Designing a minibinder for ribosomal protein uL23

The binder covers a patch of β-strands and flanking helices on the large ribosomal subunit protein uL23 from Planctomycetota, where nonpolar side chains lie among arginines and lysines. It is a helical protein of 91 residues and meets this surface with its first two helices. All structures and binding outcomes here are computational estimates, and none has been measured.

Target sequence: MRDPRQIVLRPLLNEKGELLKQRVRAYPFEVAVSATKIEIRNAIEQIFDNVKVVAVRTMMRKGKMRRLRYKTGRTRHWKRALVFLSPDSTIDM

Starting binder: DEYLEMLEALENEVDRLVRRRVAENFAGFGLSEDELEEIQTIIYGLVYEKLKEIMEKANLSIEELMKILEKRAPILIEEFVEEIKEAIEAQ

Co-folded model of the target and the binder:
Amino acid sequence: MRDPRQIVLRPLLNEKGELLKQRVRAYPFEVAVSATKIEIRNAIEQIFDNVKVVAVRTMMRKGKMRRLRYKTGRTRHWKRALVFLSPDSTIDM
Amino acid sequence: DEYLEMLEALENEVDRLVRRRVAENFAGFGLSEDELEEIQTIIYGLVYEKLKEIMEKANLSIEELMKILEKRAPILIEEFVEEIKEAIEAQ
Repeated sequence: MRDPRQIVLRPLLNEKGELLKQRVRAYPFEVAVSATKIEIRNAIEQIFDNVKVVAVRTMMRKGKMRRLRYKTGRTRHWKRALVFLSPDSTIDM
Repeated sequence: DEYLEMLEALENEVDRLVRRRVAENFAGFGLSEDELEEIQTIIYGLVYEKLKEIMEKANLSIEELMKILEKRAPILIEEFVEEIKEAIEAQ
């Protein structure tokens, strides 16, 4: 298994749906493009103490159109994960 | 681990069904890509939670749940879709 910090890259702060996290206990992260849901689950449980992941949802996101060095281009695609926790678990973000 | 692989298969299939049903049911609402993803996340969480309850109460394995998923998940999704439409329209 890869280093958890190479699988889970960063939390996604200020996302829409903060109230949704409360009801369905979903926490958004940027993850390695190659990461599987199994790898993401294991990484989250290793990074955060006393958390139990009950489901993982992933989606690929297109990069943003940006002006880079006098040209317009799309940044690289990236993978977002929504990590659903058991009722007894929370993540401080 | 055979259990984790079966769990990932369940997660993938529920996600596939939720994405499709949300896209179909909310097509005329003028929602942004982010708004649709938020709705997908809510419905996914609610449906997955309910499927886990069904599995536990009926003593089903993940494999057994997968066999009935095509019939059960759409029904659950539709129920939650209607709840969300009502909540959106009430605001």

Each step edits the binder and is compared with the best design so far, initially the starting sequence.

1. What do E37K and Y44I, both in helix 2, do? Prediction: Affinity is much lower, and no reliable binding pose emerges. Binder E37 originally forms salt bridges with target R61 and R80, while Y44 lies against target A55, R57 and F84. Charge repulsion and loss of the aromatic ring could both contribute.

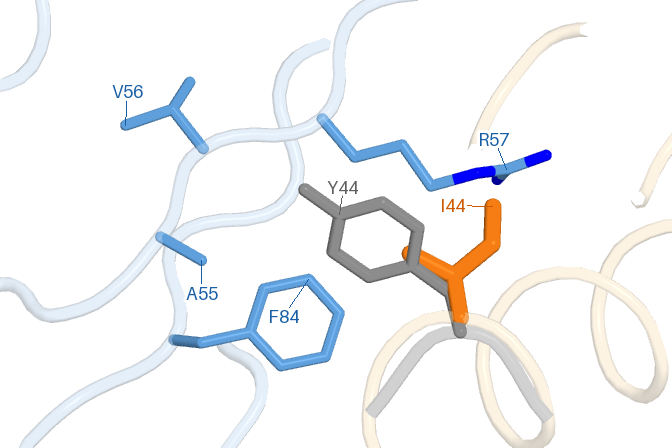
Y44I laid onto the earlier pose near A55, R57 and F84, with the old side chain gray, the new one orange and target residues blue. Only one of the repeated predictions is pictured each time, with dashes for its possible hydrogen bonds; the text follows the consensus of the predictions, so the two can differ.

2. How does the binder fare with D15S, T41D and Y48F? Prediction: Affinity falls, and the pose changes. Binder position 15 loses its salt bridge to target R57. Position 41 leaves the target's nonpolar L82 and F84 to pair with R61 and R80, and F48 only grazes target R57 instead of resting on A55. A charge may be unwelcome at 41, though the edits cannot be separated.

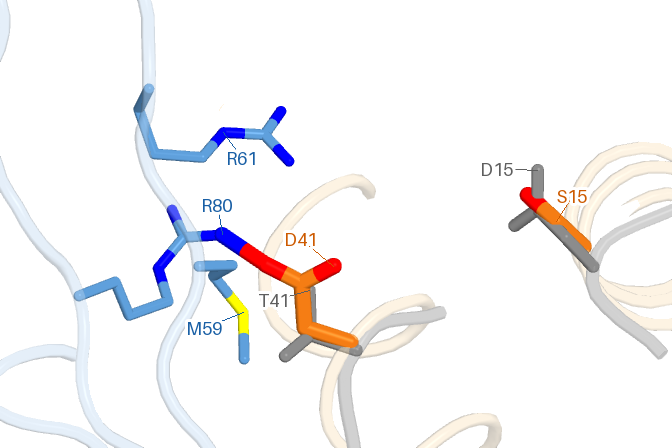
T41D and D15S with target M59, R61 and R80, the old binder laid onto the new pose.

3. What about E37R alone? Prediction: Affinity is far lower, with no dependable pose. A positive side chain replaces the glutamate that pairs with target R61 and R80. Repulsion is the likely cause, and would fit the lysine in step 1 too.

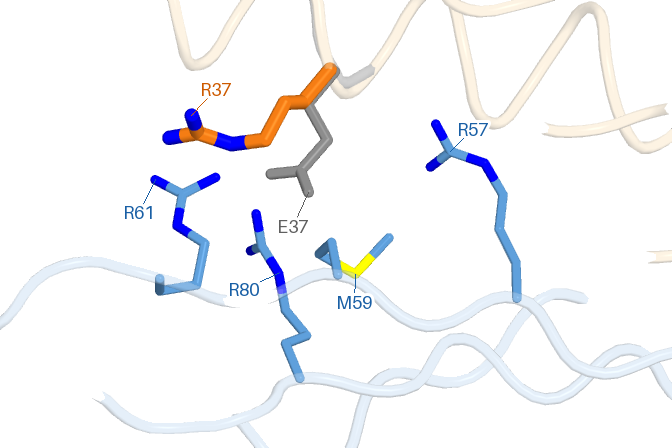
E37R laid onto the earlier pose beside target R57, M59, R61 and R80.

4. What follows from Q40E and E70M? Prediction: Affinity is higher, and both edits are carried forward. Binder position 40 turns its hydrogen bond with target R57 into a salt bridge, plausibly a better match for arginine. Position 70, in helix 3, has no lasting target contact either way, but neither edit is tested alone. Elsewhere, binder E8 gains a hydrogen bond to the backbone of target K37, K52 reaches target V54, and D34 loses its bridge to target R61.

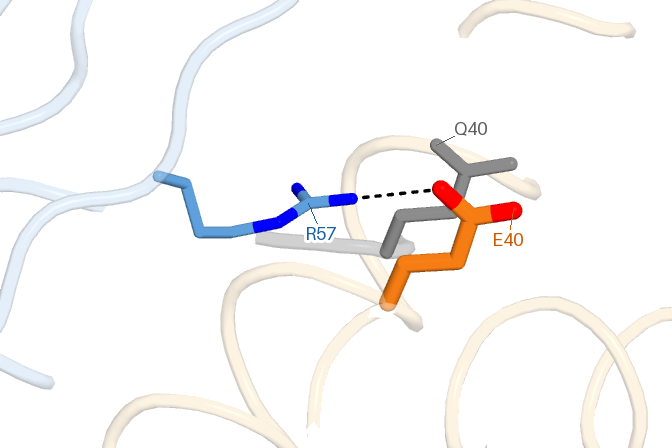
Q40E beside target R57.

5. How do E38F, Y48M and A87E affect binding? Prediction: Affinity rises, making this the best design so far. Binder F38 settles against target L19 and L20, which the glutamate only brushes, and a ring should suit those leucines. M48 keeps the contact with target A55 but not V54, and E87 forms a salt bridge with target R23. Binder I42 also gains target R23 and V24. No single edit can take the credit.

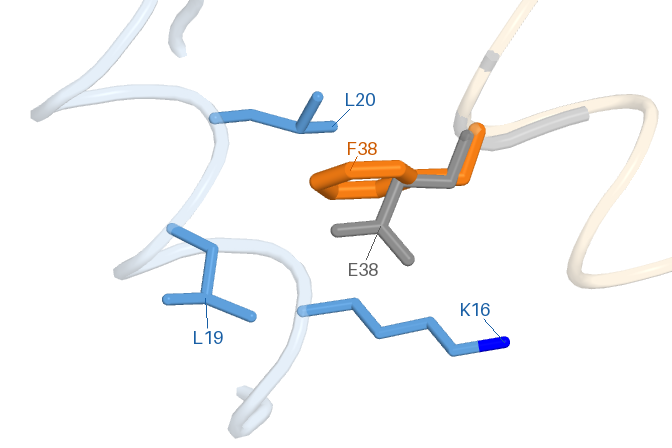
E38F with target K16, L19 and L20.

6. What happens with E5A, E37Y and E40D? Prediction: This combination has lower affinity. Binder Y37 exchanges the bridges to target R61 and R80 for contact with L82, possibly a poor trade. The shorter D40 still pairs with target R57, and position 5 remains marginal. Binder T41 also loses its contacts with target R57 and L82.

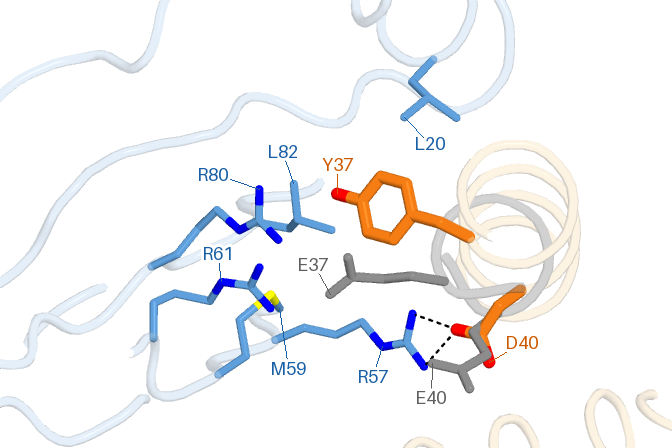
E37Y and E40D among target L20, R57, M59, R61, R80 and L82.

7. What is the effect of E8G, E11R and E40A? Prediction: Affinity drops sharply, and the binder cannot be placed with confidence. The edits remove binder E8's packing on target K37 and I38, E11's bridge to target R41, and E40's bridge to target R57. Losing three acids and adding an arginine probably clashes with this basic surface, and glycine may also loosen helix 1.

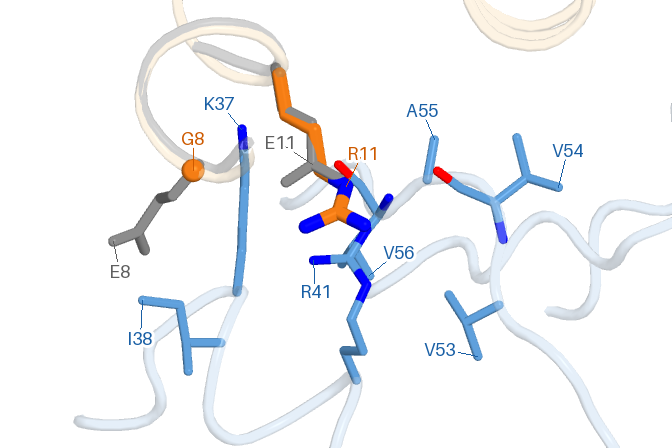
E11R and E8G laid onto the earlier pose near target K37, I38, R41 and V56.

8. How do F38W and L46Y compare with the best design so far? Prediction: Affinity is lower. Binder W38 retains target L19 and L20 and adds R23, but Y46 loses the leucine's contact with target V24. Either larger ring may fit less well.

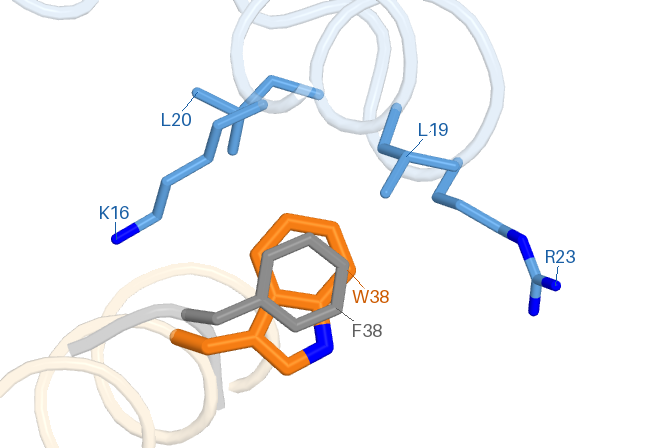
F38W with target K16, L19, L20 and R23.

9. What comes of E35T and E87A? Prediction: Affinity is about the same, and the edits are not kept. Binder position 35 only skims target K16 in either form. A87 gives up the salt bridge to target R23, which suggests that this bridge contributes little.

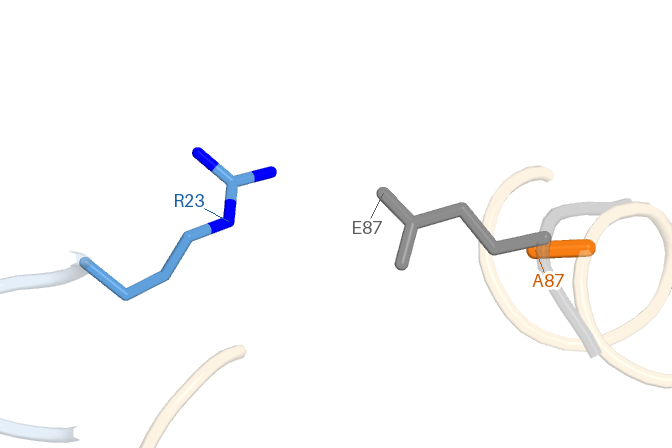
E87A near target R23.

10. Where do E8F, R19Q and E37Y lead? Prediction: Affinity is much lower. Binder F8 still rests on target K37 and I38 but loses the backbone hydrogen bond, while Q19 removes a positive charge near target R57. Y37 contacts target M59, R80 and L82 without the glutamate's salt bridges. As in step 6, those bridges may be missed, even though binder E33 now pairs with target R61.

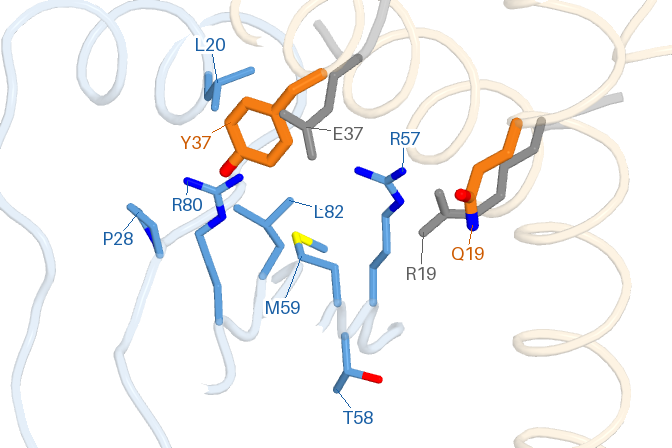
E37Y and R19Q with target R57, T58, M59, R80 and L82.

11. What do E11W and G45F do together? Prediction: Affinity falls a long way, and the pose shifts. Binder W11 has no stable target contact, forfeiting the bridge to R41 and a hydrogen bond to the V56 backbone. F45 presses on target L82 and F84, where glycine only just reaches V24 and F84. Its bulk may displace the binder, whose L7, E8 and F38 also lose contacts.

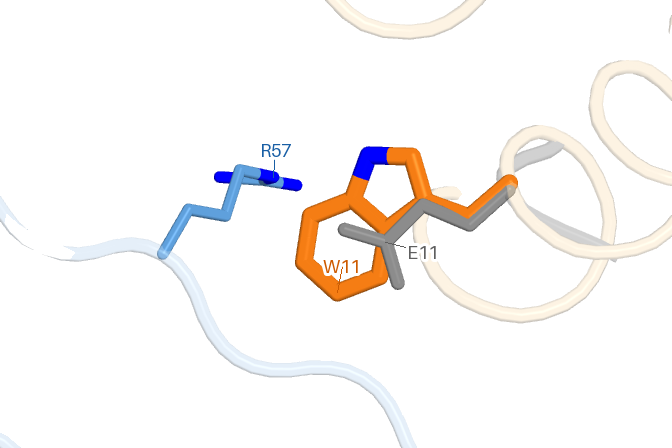
E11W with target R57, the old binder laid onto the new pose.

12. And G45L by itself? Prediction: Affinity is far lower, and no trustworthy pose is found. Binder G45 faces target V24 and F84, apparently with too little room for leucine. Crowding would also fit the phenylalanine in step 11.

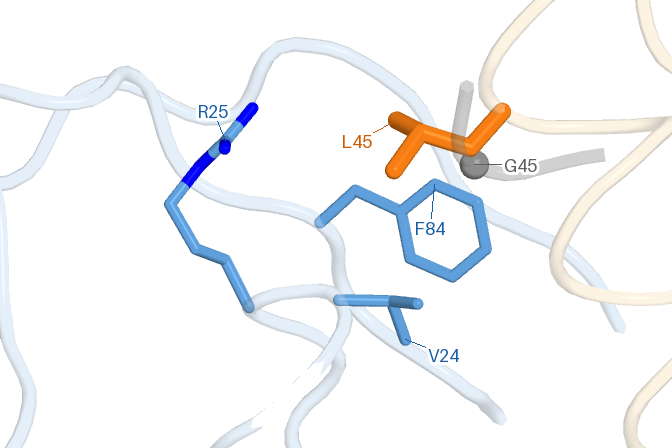
G45L near target V24, R25 and F84.

13. What results from E5D and E49K? Prediction: Affinity hardly changes, so the best design so far stands. Binder position 5 still only brushes target I38. K49 loses the salt bridge to target R25 and just grazes V54, so that charge pair seems dispensable.

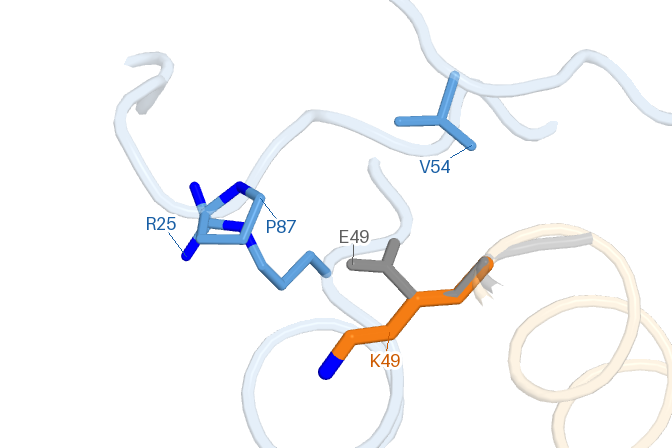
E49K with target R25, V54 and P87.

14. What does E49F do? Prediction: Affinity is higher, and the edit is kept. In place of the bridge to target R25, the ring nestles against target V24, R25, V54, F84 and L85. Covering this largely nonpolar patch appears to be worth more than the charge pair.

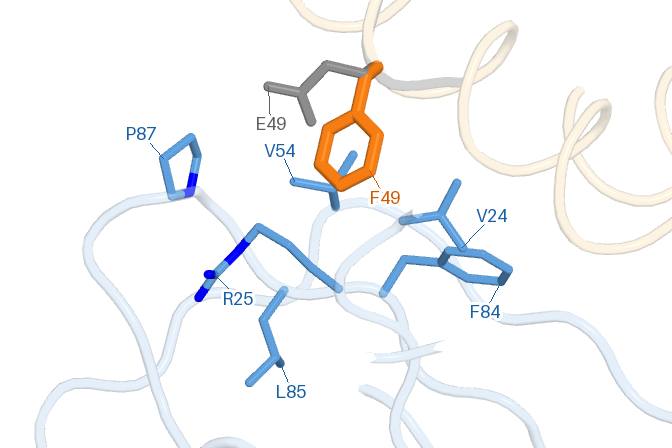
E49F among target V24, R25, V54, F84, L85 and P87.

15. What about E8A, K52A and I68L? Prediction: Affinity stays roughly level, and the edits are set aside. Binder A8 keeps target I38 but loses K37, A52 retains only a light touch on target V54, and position 68 stays off the interface. The lost contacts seem minor, so E8's hydrogen bond is unlikely to explain steps 7 and 10.

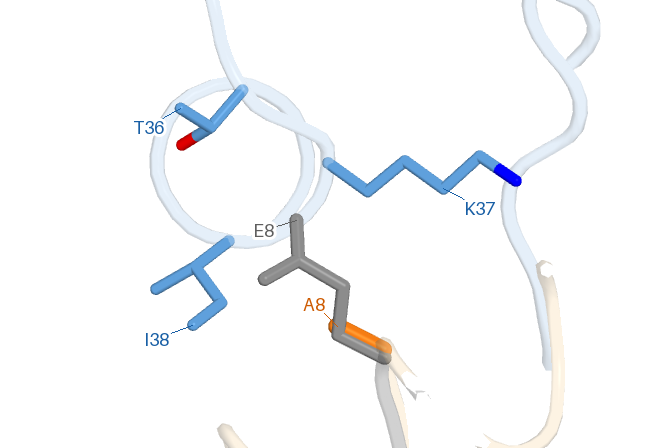
E8A with target T36, K37 and I38.

16. How does the binder respond to E33D? Prediction: Affinity is essentially unchanged, and the edit is not adopted. Neither acid makes a lasting contact with the target from this helix 2 position.

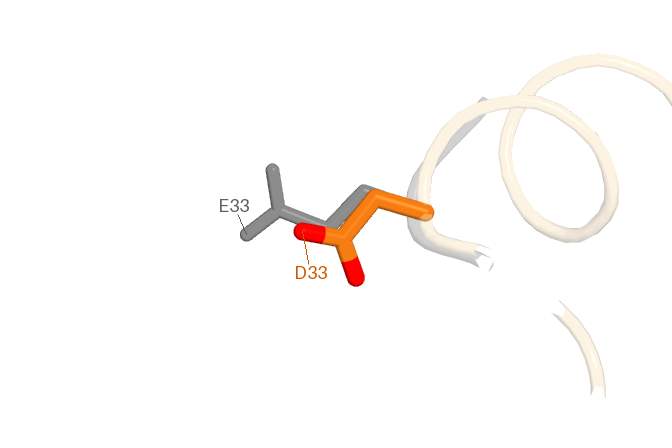
E33D, with no target residue close enough to be drawn.

The best design overall comes from step 14. It carries E38F, Q40E, Y48M, E49F, E70M and A87E, with a confidently modelled interface and much higher predicted affinity than the start.

Final binder: DEYLEMLEALENEVDRLVRRRVAENFAGFGLSEDELEFIETIIYGLVMFKLKEIMEKANLSIEELMKILMKRAPILIEEFVEEIKEEIEAQ

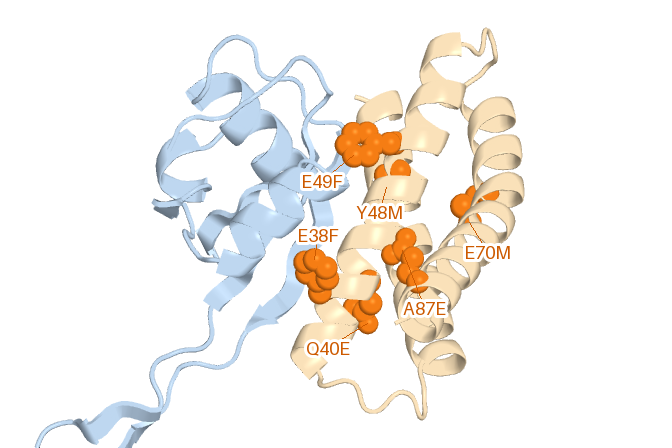
The final complex, with the target pale blue, the binder pale orange and side chains that differ from the start as orange spheres.

For this target, the predictions favor acids facing its arginines: binder E37 against R61 and R80, E11 against R41, and D15 and E40 against R57. Of these, only position 37 is tested alone. They also favor nonpolar cover, most clearly from binder F49 over target V24, V54, F84 and L85. With less direct evidence, they support binder F38 on target L19 and L20, L46 on V24, and T41 and Y44 against the strands.

The clearest things to avoid are a positive charge at binder position 37 and bulk in place of G45. Not every salt bridge needs preserving, since those to target R23 and R25 can go at little predicted cost.